A tyrosine on one of the target's loops was the landmark of this site, with the starting nanobody's framework and CDR3 gathered around its ring. The target was a DUF4258 domain-containing protein from Bacillota.

Target sequence: MLFDIDDIRRALQEDNIQWSGHVLTRMQQREIKVKDVIKCVLSGEIIEYYSSDYPFPSCLIAGRCDNDKVLHVVCSLGEGNVWMITAYYPNTNEWLEDFKTRRR

Starting nanobody: QVQLVESGGGLVQAGGSLRLSCAASGNLRNVLFMGWYRQTPGSQRELVATILASDLSYAGNTNYVDSVKGRFTISGDNAKNTVYLQMSSLKPEDTAVYYCNLTTIDDNSPRLNNYWGQGTQVTVSS

In silico complex, binder last:
Amino acid sequence: MLFDIDDIRRALQEDNIQWSGHVLTRMQQREIKVKDVIKCVLSGEIIEYYSSDYPFPSCLIAGRCDNDKVLHVVCSLGEGNVWMITAYYPNTNEWLEDFKTRRR
Amino acid sequence: QVQLVESGGGLVQAGGSLRLSCAASGNLRNVLFMGWYRQTPGSQRELVATILASDLSYAGNTNYVDSVKGRFTISGDNAKNTVYLQMSSLKPEDTAVYYCNLTTIDDNSPRLNNYWGQGTQVTVSS
């Protein structure tokens, strides 16, 4: 694998983070705060890798935010930055109750 | 639904300049990145330049491969849904097919959608 969660956390700690306009719009619409995304990344785990994504490889992180909800955060790692792509609360239509295993 | 049409390639002498254009059309929702890639026969596509495109405002969030820094500039025009690659001080090693890429994401999806143009040939002679 091209990177792990510690690579992402390191870039975050070094303030090498870029927020897409898409992720900011979705966070506002979904009432997701920056602190929730940061908590998800710092305490969560990568549950899917998308190593062929362009421009940079990306991943899906699942982690808990305040109020014991599971948040999904998509980000990519490239050119020394973490690029925040999107964030959402997963639903049971696509995910099992752990929100880490895809429903078939 | 999303189409990308590149133009501006051709034959140019070393030290010369070209401006590539990529016109995007169709359902342009949730665009995350636009970029230029290049490929020579027998190699994988390589990133040349990328821009984080939340409003097609192109200040500040660009990245370039080291070999083109200071020579190539990515920019855009929101009114035309078009991105450009201004290539200056061209070298024979810049010879390649150049592809435009546009990346989008659907609502509540962790997966990116990629759209590619047909490519435009750039040939730099010495």
């Amino acid at each position: 694998m091209l990177f792990d969660i510690d690579d992402i956390r390191r870039a975050l700690q070094e303030d090498n983070i870029q927020w897409s306009g898409h992720v900011l719009t979705r966070m506002q619409q979904r009432e997701i705060k920056v602190k929730d995304v940061i908590k998800c990344v710092l305490s969560g785990e990568i549950i899917e890798y998308y190593s062929s994504d362009y421009p940079f490889p990306s991943c899906l992180i699942a982690g808990r935010c305040d109020n014991d909800k599971v948040l999904h955060v998509v980000c990519s790692l490239g050119e020394g930055n973490v690029w925040m792509i999107t964030a959402y609360y997963p639903n049971t239509n696509e995910w099992l109750e752990d929100f880490k295993t895809r429903r078939r | 639904q999303v189409q990308l049409v590149e133009s501006g390639g051709g034959l140019v002498q070393a030290g010369g300049s070209l401006r590539l254009s990529c016109a995007a059309s169709g359902n342009l929702r949730n665009v995350l990145f636009m970029g230029w890639y290049r490929q020579t026969p027998g190699s994988q596509r390589e990133l040349v330049a990328t821009i984080l495109a939340s409003d097609l405002s192109y200040a500040g969030n660009t990245n370039y491969v080291d070999s083109v820094k200071g020579r190539f500039t990515i920019s855009g025009d929101n009114a035309k849904n078009t991105v450009y690659l201004q290539m200056s001080s061209l070298k024979p090693e810049d010879t390649a097919v150049y592809y435009c890429n546009l990346t989008t994401i659907d609502d509540n999806s962790p997966r990116l959608n990629n759209y590619w143009g047909q490519g435009t040939q750039v040939t730099v002679s010495s």

That tyrosine was Tyr54, with residues numbered sequentially along each chain rather than by an antibody scheme. All structures and outcomes here were computed, not measured. Each round made one substitution in the baseline, the best design up to that point.

## Round 1: L52W

With L52W in place, the binder was predicted to bind about as well as before. In CDR2, tryptophan lay against the target's Ser20 and Trp83, just as leucine had. The larger ring found no new partner and was not kept.

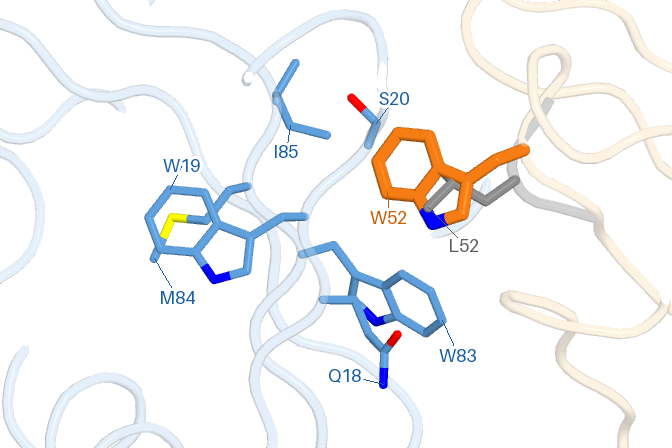
L52W near Ser20 and Trp83, with the old side chain in gray, the new one in orange and target residues in blue. Dashes in these pictures mark polar contacts in a single prediction; the text counts only contacts that most of the models share.

## Round 2: R111I

The model suggested that R111I raised affinity. This CDR3 arginine had touched the target's Tyr50 and formed a salt bridge with its Asp53; isoleucine kept only the Tyr50 contact. A compact hydrophobic group may have suited that ring, though the contacts alone did not explain the gain. R111I entered the baseline.

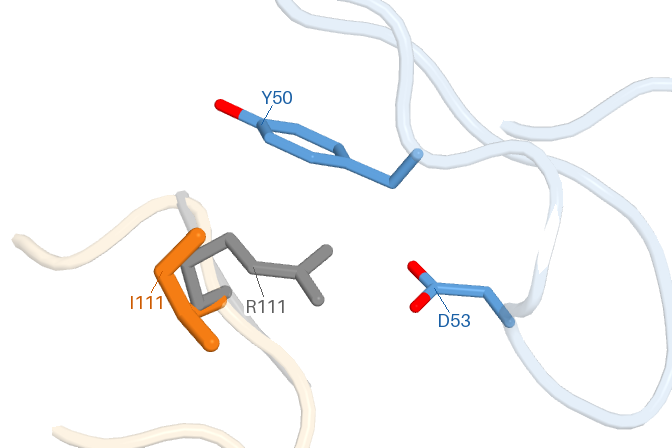
R111I with the target's Tyr50 and Asp53.

## Round 3: P110G

Much weaker binding was computed for P110G. The CDR3 proline had rested on the target's Tyr50 and Leu60, whereas the glycine variant could not be placed reliably. Glycine removes hydrophobic surface and frees the backbone, and either could have mattered.

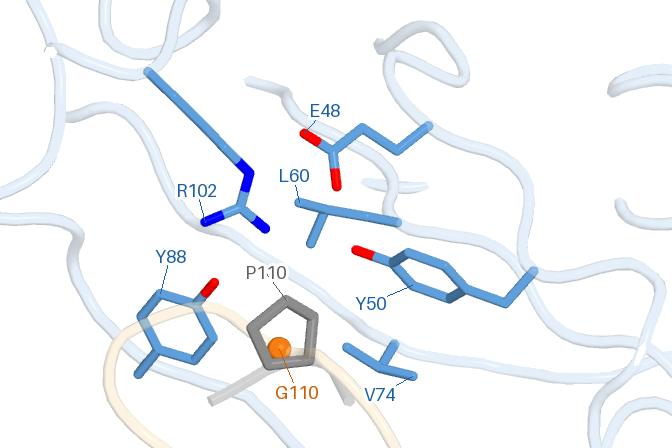
P110G near the target's Tyr50 and Leu60.

## Round 4: F33Y

The modeled complex suggested that F33Y loosened binding greatly. Phenylalanine in CDR1 had nestled among the target's Pro55, Trp83 and Ile85. Tyrosine retained only Pro55, and the binder's Ile111 lost the target's Tyr50. The added hydroxyl probably fitted poorly in this nonpolar patch.

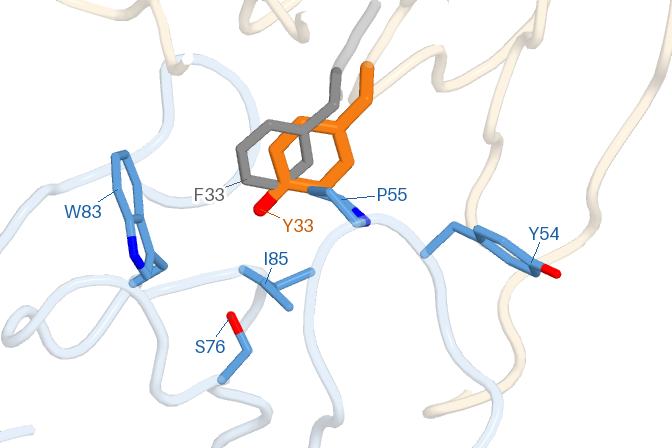
F33Y with the target's Pro55, Trp83 and Ile85.

## Round 5: L52P

L52P appeared to leave modeled binding essentially unaffected. Proline still touched the target's Trp83 but not Ser20, and the binder's Leu47 lost the target's Phe56. Position 52 seemed tolerant of very different shapes, and leucine stayed.

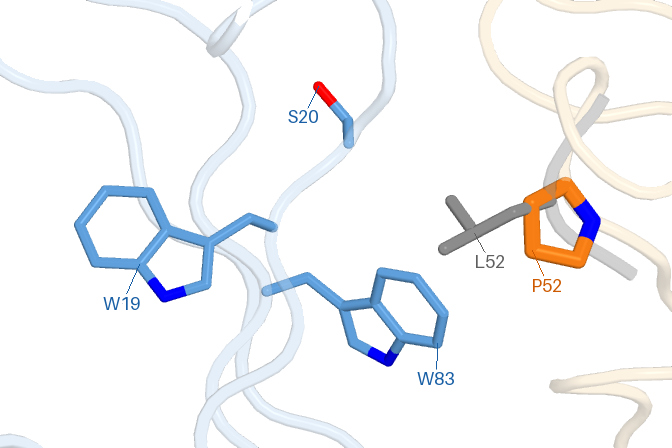
L52P beside the target's Ser20 and Trp83.

## Round 6: P110V

P110V was predicted to weaken binding severely. Proline's contacts with the target's Tyr50 and Leu60 gave way to an uncertain pose. Hydrophobicity alone was apparently insufficient: valine branches close to the backbone, and may have offered neither proline's turn nor enough reach.

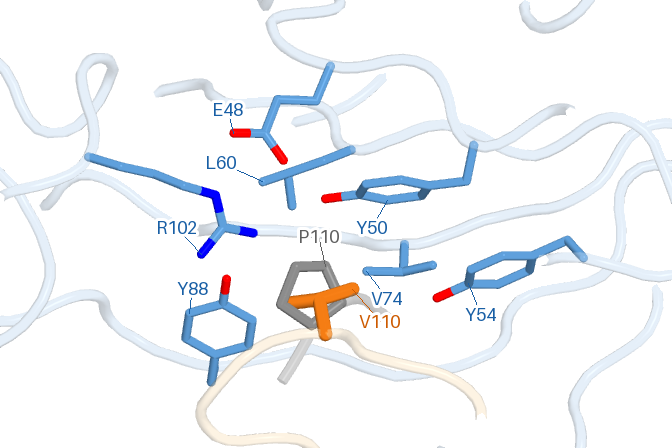
P110V near the target's Tyr50, Leu60 and Val74.

## Round 7: D107E

With D107E, predicted binding was worse. The CDR3 aspartate had formed a salt bridge with the target's Arg26. Glutamate kept it and added one to Arg30, while the binder's Asn61 met the target's Gln18. These gains did not explain the decline, though a longer, more flexible side chain can cost more to hold still.

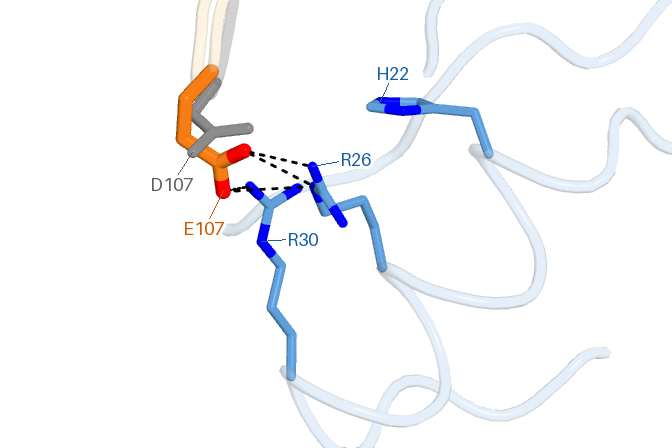
D107E with the target's Arg26 and Arg30.

## Round 8: L112D

The model suggested that L112D lowered affinity sharply. Leucine in CDR3 had lain against the target's Asp53, and the variant had no dependable pose. Repulsion between neighboring carboxylates was a likely cause.

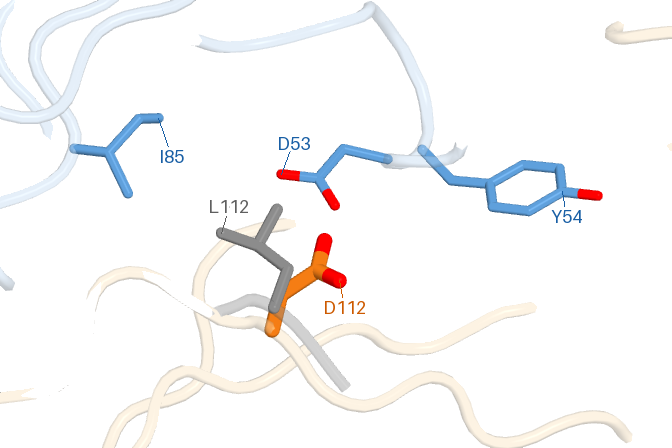
L112D near the target's Asp53, Tyr54 and Ile85.

## Round 9: D107Y

Far weaker binding was computed for D107Y. Aspartate had paired with the target's Arg26; with tyrosine, the binder's placement became uncertain. A bulky, neutral ring was presumably a poor substitute for a small acid beside the arginines.

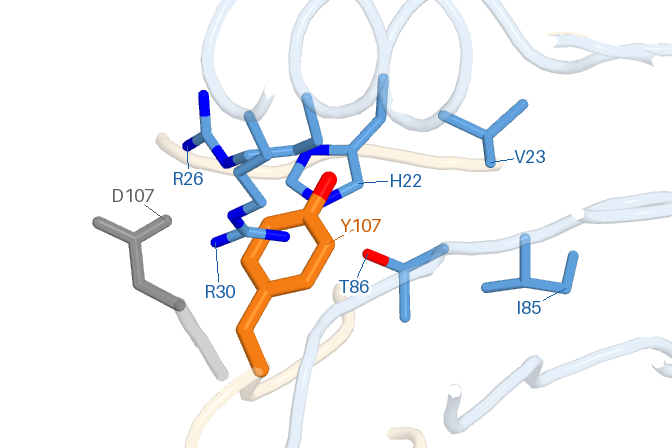
D107Y overlaid on the baseline's pose, near the target's His22, Arg26 and Arg30.

## Round 10: T50E

Modeling suggested that T50E loosened binding substantially. This CDR2 threonine had sat against the target's Pro55 and Phe56, and no trustworthy arrangement emerged for glutamate. A longer, charged side chain would probably be hard to bury against those nonpolar rings.

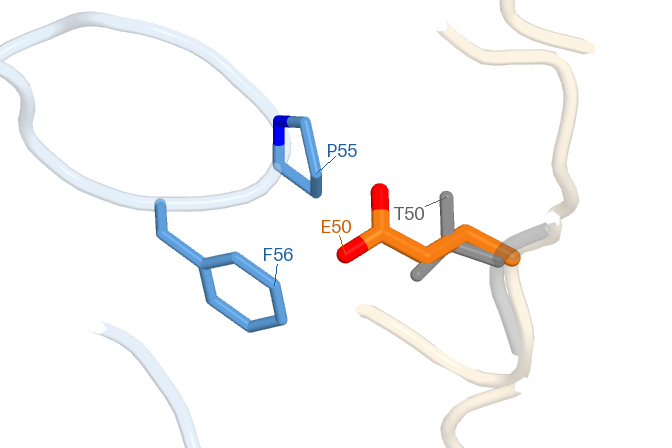
T50E overlaid on the baseline's pose, beside the target's Pro55 and Phe56.

## Round 11: L112R

L112R appeared to enhance modeled binding. Leucine had simply touched the target's Asp53. Arginine formed a salt bridge with it, reached Ile85, and hydrogen-bonded to Ser76 and the backbone of Tyr54. This network plausibly outweighed the lost contact between the binder's Ile111 and the target's Tyr50. L112R joined R111I in the baseline.

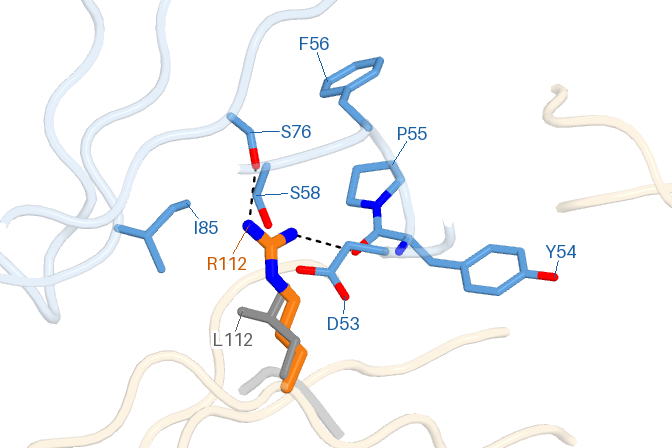
L112R with the target's Asp53, Tyr54, Ser76 and Ile85.

## Round 12: N101Q

N101Q was predicted to weaken binding. Both amides at this CDR3 position only grazed the target's Tyr54, but with glutamine the binder's Leu47, Thr50 and Thr103 lost touch with the target's Pro55, Phe56 and Tyr54, respectively. The extra length may have disturbed the fit around that loop.

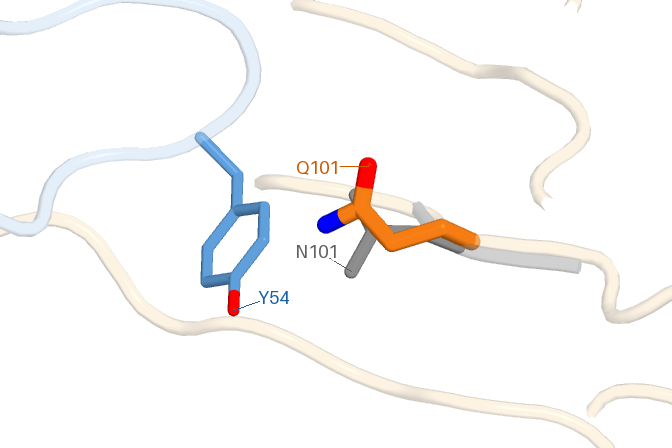
N101Q beside the target's Tyr54.

## Round 13: N108E

With N108E, predicted binding stayed about the same. In CDR3, asparagine's hydrogen bond to the target's Arg30 became a salt bridge, and glutamate also touched Tyr88. The binder's Asp107 gained interactions with the target's His22, Arg26 and Arg30, while its Ile105 left Thr86. The rearrangement brought no clear benefit and was not retained.

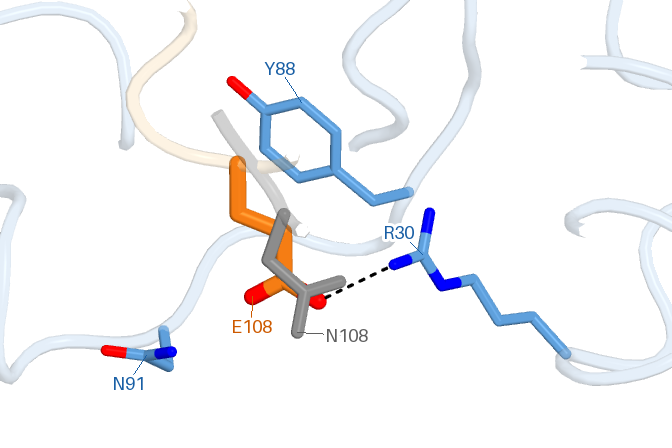
N108E with the target's Arg30 and Tyr88.

## Round 14: P110L

The model suggested that P110L increased affinity. Proline touched only the target's Tyr50 in this baseline, while leucine also reached Leu60, Val74 and Tyr88. It probably filled a hydrophobic patch that glycine and valine were too short to span.

Nearby, the binder's Asp107 gained a hydrogen bond to the target's His22, contact with Arg26 and a salt bridge to Arg30, while the binder's Ile105 lost Thr86 and its Asn108 lost Arg30. P110L was carried forward.

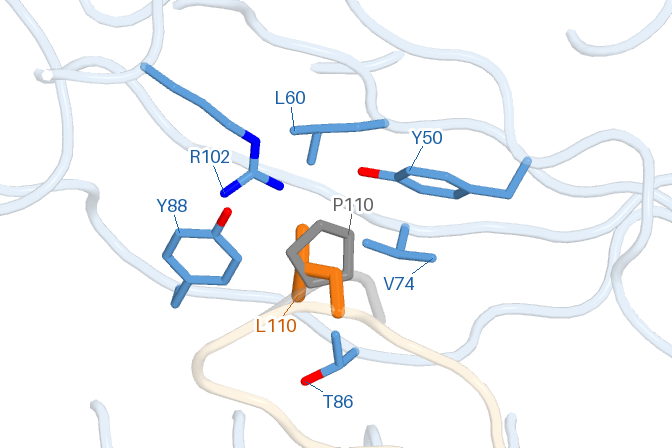
P110L among the target's Tyr50, Leu60, Val74 and Tyr88.

## Round 15: L32F

Much weaker binding was computed for L32F. The CDR1 leucine had touched the target's His22 and Ile85; phenylalanine kept only Ile85. The binder's Ile105 traded His22 for Val74 and Ile85, its Leu110 lost Tyr50, and its Arg112 lost the hydrogen bond to Tyr54. The bulkier ring seemed to have displaced CDR3.

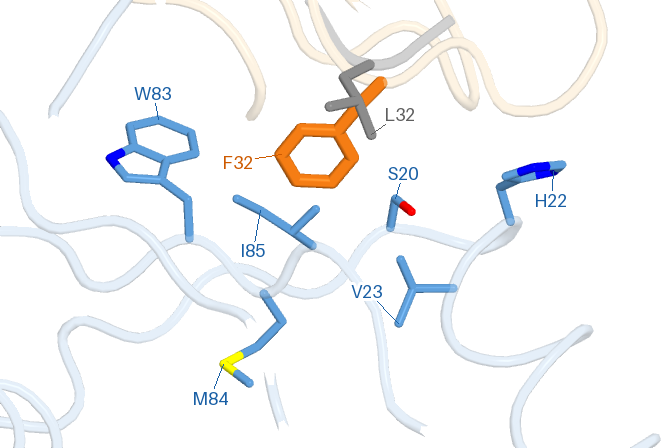
L32F near the target's His22 and Ile85.

## Round 16: S54N

The modeled complex suggested that S54N made little difference to binding. This CDR2 serine had hydrogen-bonded to the backbone of the target's Gly21, which asparagine merely touched. That bond was probably not decisive, and serine remained.

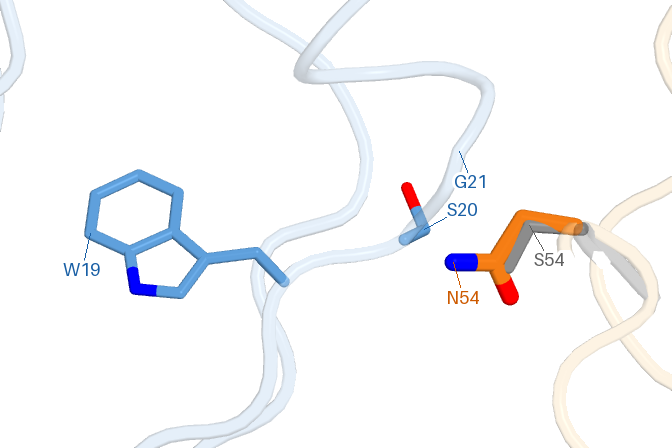
S54N beside the target's Gly21.

## Round 17: R112M

R112M appeared to impair modeled binding severely. Methionine still touched the target's Asp53 but lost arginine's salt bridge, its Ile85 contact and its hydrogen bonds to Tyr54 and Ser76. Length alone seemed unable to replace a positive, hydrogen-bonding tip.

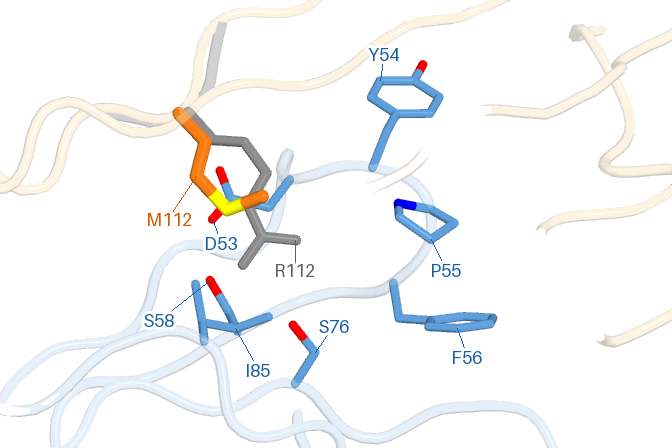
R112M with the target's Asp53, Tyr54 and Ser76.

## Round 18: D107Q

D107Q was predicted to weaken binding greatly. Aspartate had formed salt bridges with the target's Arg26 and Arg30 and hydrogen bonds with His22 and Thr86. Glutamine only touched and hydrogen-bonded to Arg26. Together with glutamate and tyrosine, this suggested that both charge and short length mattered.

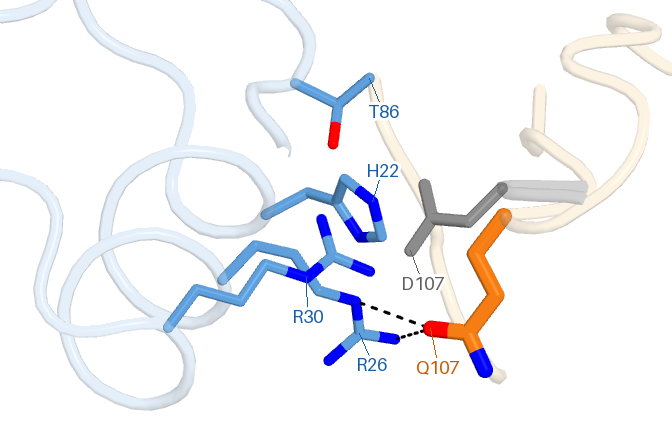
D107Q with the target's His22, Arg26, Arg30 and Thr86.

## The design and its target

The best design combined R111I, L112R and P110L, all in CDR3. It was predicted to bind far better than the starting nanobody, with a confidently modeled interface.

Final sequence: QVQLVESGGGLVQAGGSLRLSCAASGNLRNVLFMGWYRQTPGSQRELVATILASDLSYAGNTNYVDSVKGRFTISGDNAKNTVYLQMSSLKPEDTAVYYCNLTTIDDNSLIRNNYWGQGTQVTVSS

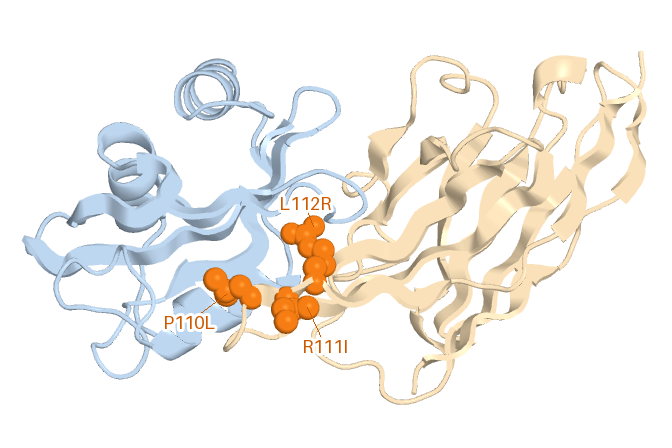
The whole final complex, with the target in pale blue, the binder in pale orange and side chains that differ from the start as orange spheres.

The predictions favored a CDR3 matched to its neighbors in charge and shape: a short acid at 107 facing the target's Arg26 and Arg30, leucine at 110 over Tyr50, Leu60, Val74 and Tyr88, and arginine at 112 engaging Asp53, Tyr54 and Ser76. Isoleucine was preferred to arginine at 111, for less clear reasons. Elsewhere, they favored retaining the binder's Leu32 and Phe33 against the target's Ile85, and its small Thr50 and Asn101 beside the Tyr54 loop. Binder positions 52, 54 and 108 tolerated the substitutions tried.

The predictions argued against extra bulk at binder positions 32 and 101, a hydroxyl on the ring at 33, and glutamate at 50. They also disfavored glycine or valine at 110, a longer or neutral side chain at 107, and giving up the positive charge at 112.